Side-chain swaps in a minibinder against a helix-turn-helix protein

The target is a DNA binding HTH domain-containing protein from Sorangium cellulosum.

Target sequence: MGGMGETSPGRAPPPPPPSSDRRVETSLDAHKASERERILVALSSCNWNRVKAAQVVGLPRRTFYRRLKEYGIQ

Starting binder sequence: MKKSKEDEEFEAFVDKAFNKLQDEKGEELISEYLEKGISEEELKEKIEEAVDEILNELRKEYPEIYAAKAKEIKDELFEAFWAWAEQVIAEAKQ

Computed backbone of the complex, before any changes:
């Protein structure tokens, strides 16, 4: 279910209710999604100051920049 | 996997050096490339000089870890800072 072709809502459509693949293979993905969310919240609260956001999340700056790249944040 | 105490000290030292290098030299180095138009080769040379300067300051405080791993510290610091610089440069050119 989705809109036409390339159309994308600003937020993703609601997730489909049931999922067959949400458990074993996704425990690492759930950890990454949780960390990604914490990073985005920190960036937002720090007005996208990356040095401050790294401090808020509690990651060394080198690690924080690697996570930004890994998670596709900017 | 268990990290040794030596590995933890290495990472902490490099993290400290990275922060100091970024805080003291980062904007100037990026500006020299983006605004003054130095070549990529010149930027790498200036980063190497800045790395040497920062490490020379920090080795006085941490002589044992630096003496044992000086080359590895320098290589890792350069690699990490260059990777950061590439990200900033790429974002600025979008």
């Amino acid at each position: 279910m989705g809109g036409m072709g390339e159309t994308s809502p600003g937020r993703a459509p609601p997730p489909p209710p049931p999922s067959s693949d949400r458990r074993v293979e996704t425990s690492l993905d759930a950890h990454k999604a949780s960390e990604r969310e914490r990073i985005l919240v920190a960036l937002s609260s720090c007005n996208w100051n990356r040095v401050k956001a790294a401090q808020v999340v509690g990651l060394p700056r080198r690690t924080f920049y690697r996570r930004l790249k890994e998670y596709g944040i900017q | 996997m268990k990290k040794s105490k030596e590995d933890e000290e290495f990472e902490a030292f490099v993290d400290k050096a990275f922060n100091k290098l970024q805080d003291e030299k980062g904007e100037e180095l990026i500006s020299e490339y983006l605004e003054k138009g130095i070549s990529e080769e010149e930027l790498k040379e200036k980063i190497e000089e800045a790395v040497d300067e920062i490490l020379n300051e920090l080795r006085k405080e941490y002589p044992e870890i630096y003496a044992a791993k000086a080359k590895e510290i320098k290589d890792e610091l350069f690699e990490a800072f260059w990777a950061w610089a590439e990200q900033v440069i790429a974002e600025a050119k979008q």

None of these binders has been made or tested, so all structures and binding effects are predictions.

Round 1 makes the swaps Q87N and E91D on helix 3 of the starting binder, the first parent. Q87 grazes the target's Y65 and K69, and E91 its R50 and Q74. The variant ranks far worse, with no dependable binding pose. Both side chains lose a carbon and some reach, but such faint contacts hardly explain the drop.

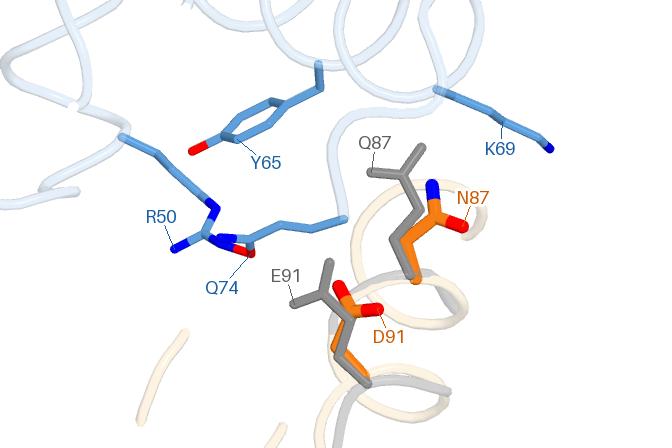
Q87N and E91D, overlaid on the parent's pose near target R50, Y65, K69 and Q74, with old side chains gray, new ones orange and target residues blue. These views use one predicted model apiece and draw its polar contacts as dashes; the text follows the consensus of the predictions, so the two can differ.

Round 2 pairs Q87N with V14T on helix 1, where the valine rests against target R62. Predicted affinity is much lower, and the binder cannot be placed with confidence. Threonine has valine's shape but adds a hydroxyl, which may suit arginine's carbon stem less well. Either swap could be responsible.

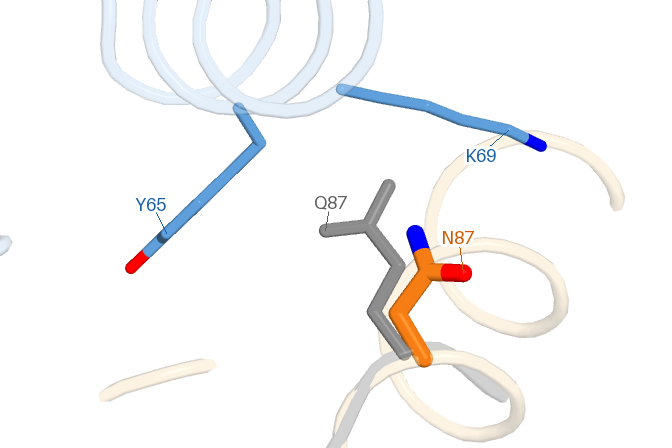
Q87N, overlaid on the parent's pose beside target Y65 and K69.

Round 3 combines V14T with E76S. Both old residues meet target R62, V14 by packing and E76 through a salt bridge. The pair is expected to reduce affinity sharply. No reliable pose emerges, plausibly because short, neutral serine cannot replace the charge pair.

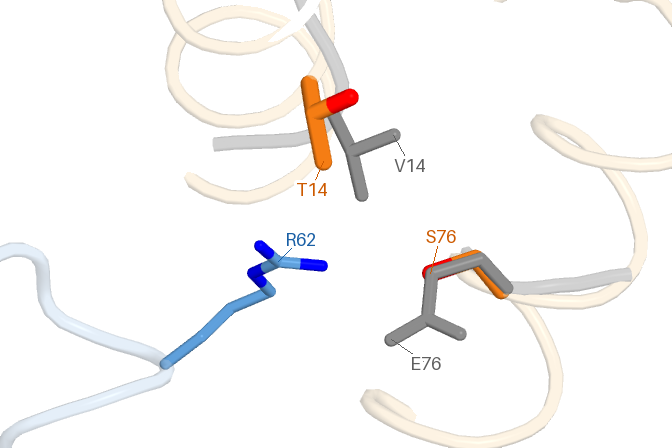
V14T and E76S, overlaid on the parent's pose around target R62.

Round 4 tries I73A and A83V on helix 3, where neither old residue has a steady target contact. This variant comes out far ahead in the prediction and becomes the parent. A73 stays off the interface, while V83 packs against target Y65 and K69, and binder E76 gains a salt bridge to target R66. Valine probably fills space beside the ring and the lysine stem that alanine left open, though I73A may also contribute.

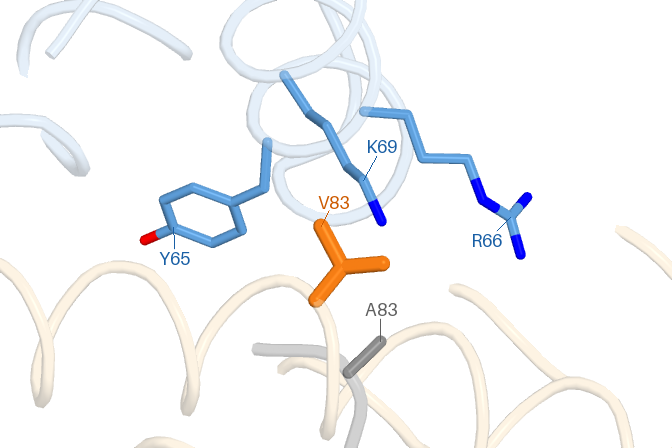
A83V beside target Y65, R66 and K69.

Round 5 brings together E76S and Q87N. In this parent, E76 pairs with target R62 and R66, and Q87 hydrogen-bonds to the backbone of target Y65. The swaps are predicted to destabilize the complex greatly, leaving no trustworthy pose. Serine gives up the charge, and asparagine may be too short to reach that backbone.

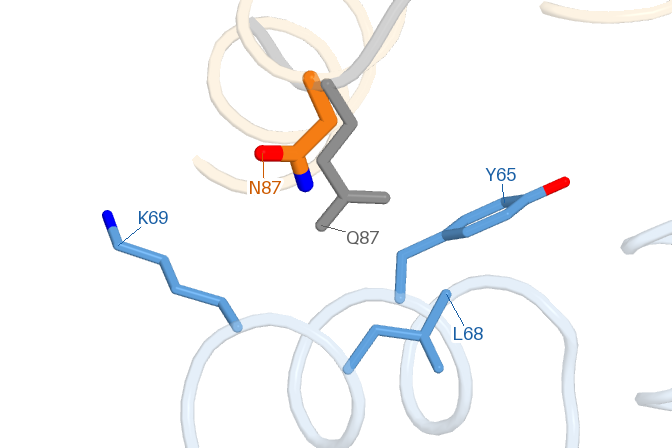
Q87N, overlaid on the parent's pose near target Y65, L68 and K69.

In round 6, E27A accompanies Q87N. E27 has no lasting target contact, while Q87 makes its bond to the target's Y65 backbone. The design ranks far worse. It docks differently, with N87 against target H31 and A27 brushing target V24 and L28. Suspicion falls on Q87N, which removes an interface residue, although it is not tested alone.

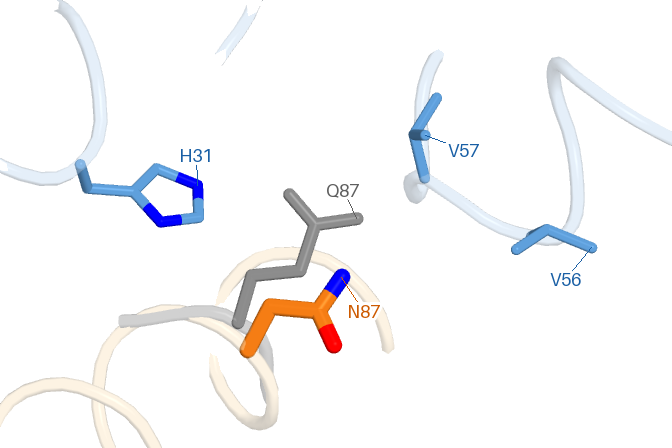
Q87N near target H31, V56 and V57, with the parent overlaid on the new pose.

Round 7 introduces W84M and E91I. W84 lies against target Y65, and E91 forms a salt bridge with target R50 in this parent. Predicted affinity is higher, and both swaps pass into the new parent. M84 keeps the Y65 contact, I91 packs against target Q74, and binder E79 gains a salt bridge to target R66. Flexible methionine may fit the ring more easily, or the new packing may outweigh the lost charge pair; their shares cannot be separated.

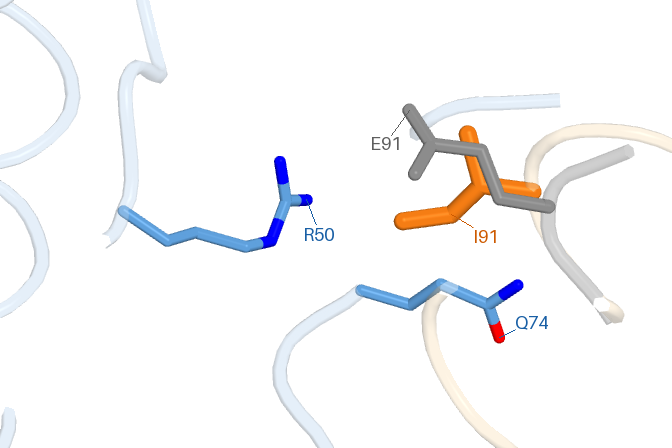
E91I beside target R50 and Q74.

Round 8 tests E79A, at the salt bridge to target R66, and I91L, at the contact with target Q74. Predicted affinity is essentially unchanged, so the parent stays. A79 only skims R66, and L91 only skims target R50 and Q74. Both contacts seem dispensable, perhaps because R66 also has binder E76 as a partner and Q74 is the target's last residue.

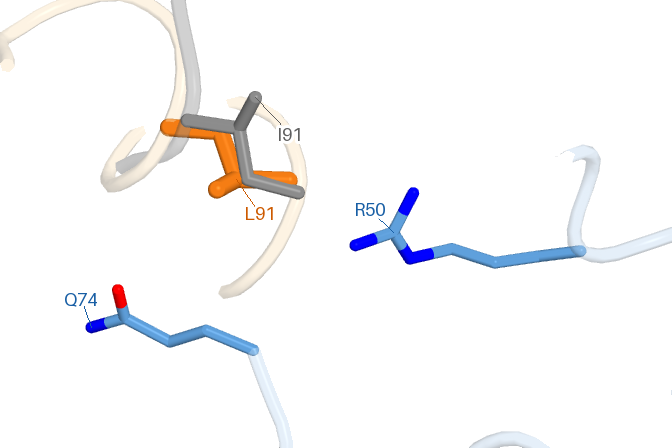
I91L beside target R50 and Q74.

Round 9 makes V14L and D15E. V14 packs against target R62, while D15 forms a salt bridge with it and leans on target P60. The variant falls far behind in the prediction. Its pose shifts: L14 scarcely meets R62, and E15 contacts target T63 and pairs with target R66. The longer side chains may not fit the original spacing around R62.

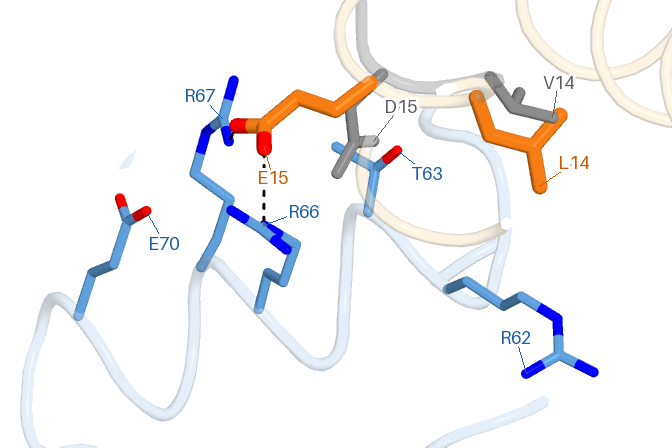
V14L and D15E near target R62, T63, R66, R67 and E70, with the parent overlaid on the new pose.

Round 10 applies E76L and E86Q. E76 bridges target R62 and R66, whereas E86 lightly touches target K69. A large reduction in affinity is expected, and the pose becomes uncertain. Both swaps remove negative charge opposite basic residues. E76 is the likelier loss, since neither leucine here nor serine earlier can form its salt bridges.

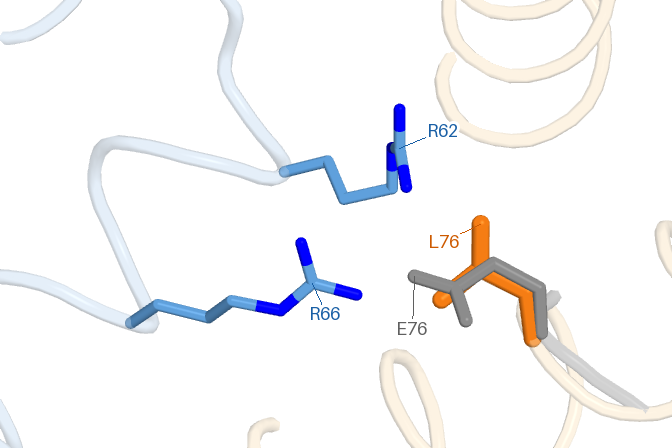
E76L, overlaid on the parent's pose beside target R62 and R66.

Round 11 pairs V14Q with D23Y. V14 sits against target R62, and D23 makes a salt bridge with target R61. The result ranks far worse and has no convincing pose. Glutamine puts a long polar group at a compact packing site, and tyrosine replaces a charge with a bulky ring; either could disturb an arginine.

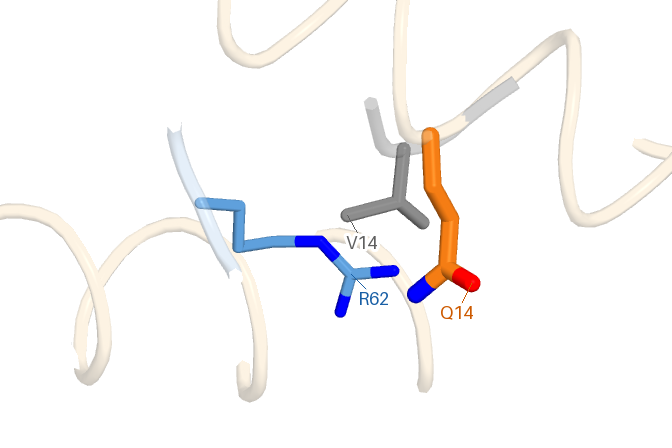
V14Q, overlaid on the parent's pose beside target R62.

Round 12 takes V14T with Q87F, altering the packing on target R62 and the bond to the target's Y65 backbone. Predicted affinity is far lower. T14 still packs on R62 and adds a hydrogen bond to it. F87 lies against target L68 and Q74, while binder I91 loses its Q74 contact. Phenylalanine, unable to make the backbone bond and possibly crowding I91, is the more visible problem, but threonine is not cleared.

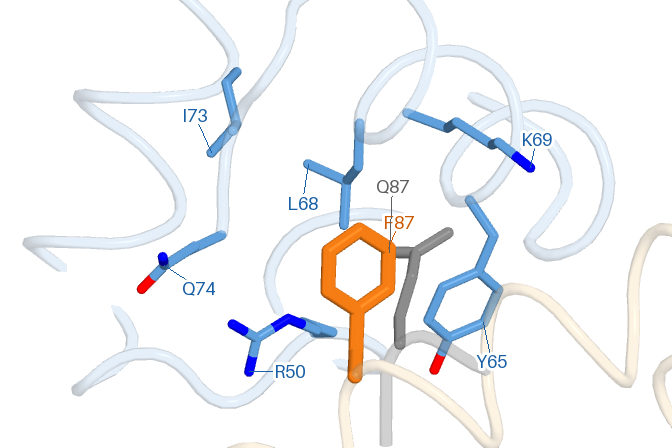
Q87F among target R50, Y65, L68, K69, I73 and Q74.

Round 13 swaps in F18L and Q94H. F18 packs against target R61, R62 and Y65, while Q94, at the binder's tip, just brushes target Q74. The changes are predicted to destabilize the complex severely, and no clear pose remains. F18L is the likelier cause, as leucine lacks the broad aromatic face that can span two arginines and a tyrosine.

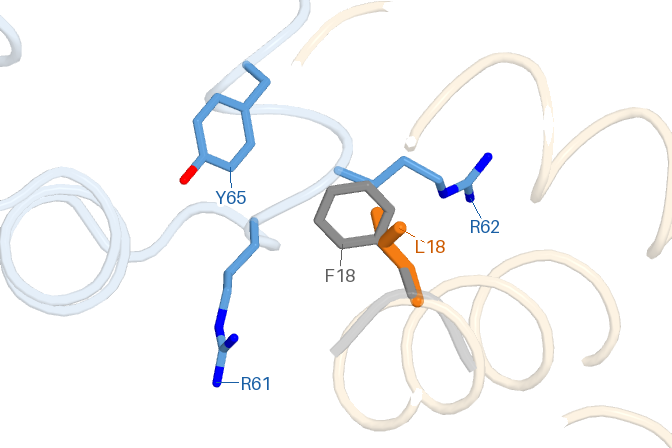
F18L, overlaid on the parent's pose among target R61, R62 and Y65.

Round 14 makes Q22N and V83I. Q22 hydrogen-bonds to target R61 and Y65, and V83 nestles against target Y65, R66 and K69. The design comes out far behind in the prediction. I83 keeps all of valine's partners, but N22 loses the hydrogen bonds and only grazes R61. Asparagine's shorter reach is the simplest explanation, though crowding by isoleucine is possible.

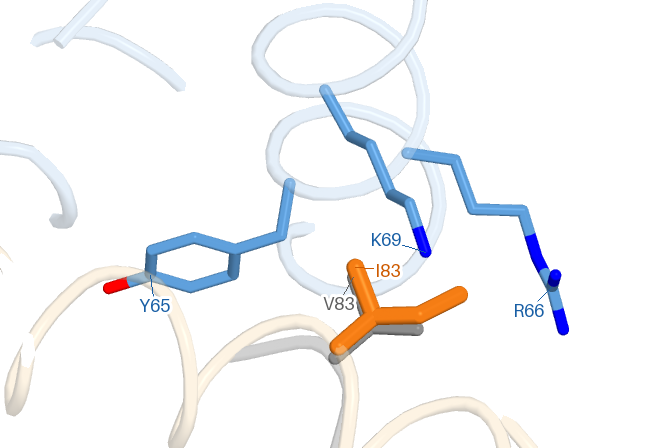
V83I against target Y65, R66 and K69.

Round 15 combines D15E and I91L. D15 contacts target P60 and R62, and I91 contacts target Q74. The variant ranks far worse. The binder moves, with E15 touching target T63 and bridging target R62 and R66, and L91 landing on target A30 and H31. Since I91L was tolerated in round 8 and both D15E variants change pose, glutamate's extra length probably matters despite its matching charge.

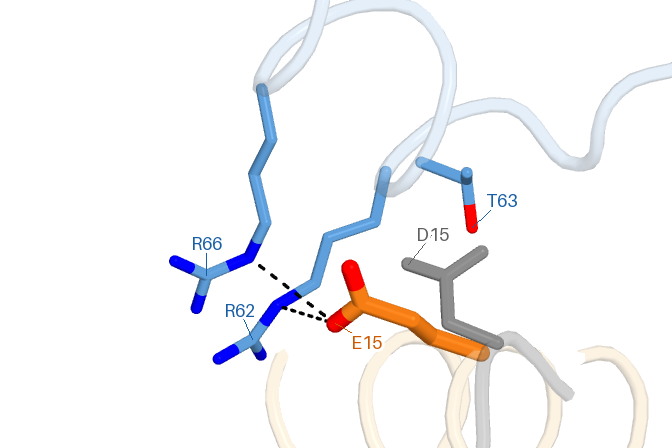
D15E near target R62, T63 and R66, with the parent overlaid on the new pose.

Round 16 tries E11H and Q22M. E11 forms a salt bridge with target R62, and Q22 hydrogen-bonds to target R61 and Y65. Together they are expected to reduce affinity greatly, and the binder finds no settled pose. Histidine lacks the negative charge and methionine lacks the amide, so both may leave polar partners unsatisfied.

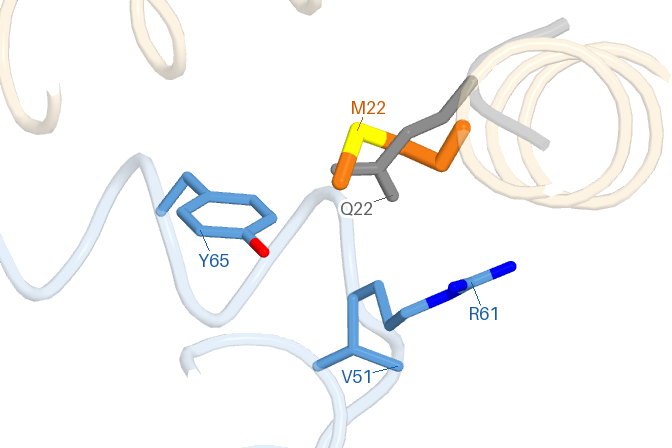
Q22M, overlaid on the parent's pose near target V51, R61 and Y65.

The best design is the round 7 parent, carrying I73A, A83V, W84M and E91I. It ranks far better than the start, and its interface is confidently predicted.

Final binder sequence: MKKSKEDEEFEAFVDKAFNKLQDEKGEELISEYLEKGISEEELKEKIEEAVDEILNELRKEYPEIYAAKAKEAKDELFEAFWVMAEQVIAIAKQ

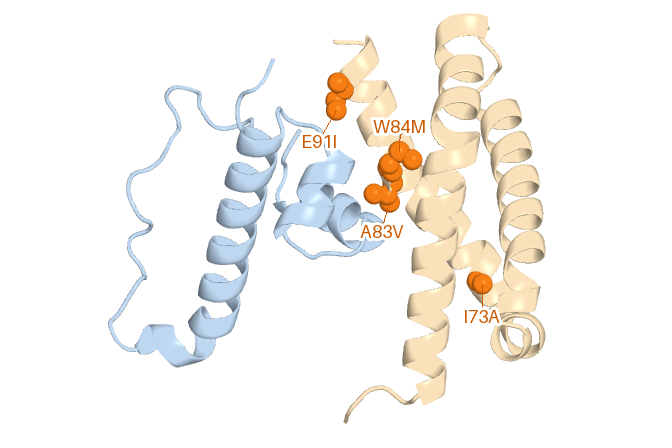
The final complex, with the target pale blue, the binder pale orange and side chains that differ from the start as orange spheres.

The predictions favor a binder that surrounds the target's R61, R62, Y65 and R66 with acids and closely fitted packing, although paired swaps make each position's role an inference. Binder E11, D15 and E76 supply negative charge to R62, E76 also serves R66, and D23 pairs with R61, which binder N19 hydrogen-bonds. Compact V14 and A80 sit against R62, and aromatic F18 spans R61, R62 and Y65. Around Y65, the favored binder residues are valine at 83, methionine at 84, and glutamines at 22 and 87, long enough to make their hydrogen bonds. Binder positions 79 and 91 appear more forgiving.

The predictions argue against neutralizing the core acids, lengthening D15, replacing either glutamine, or changing V14 or F18. Even conservative swaps appear in designs that rank far worse, so this surface seems to need the right reach as well as the right chemistry.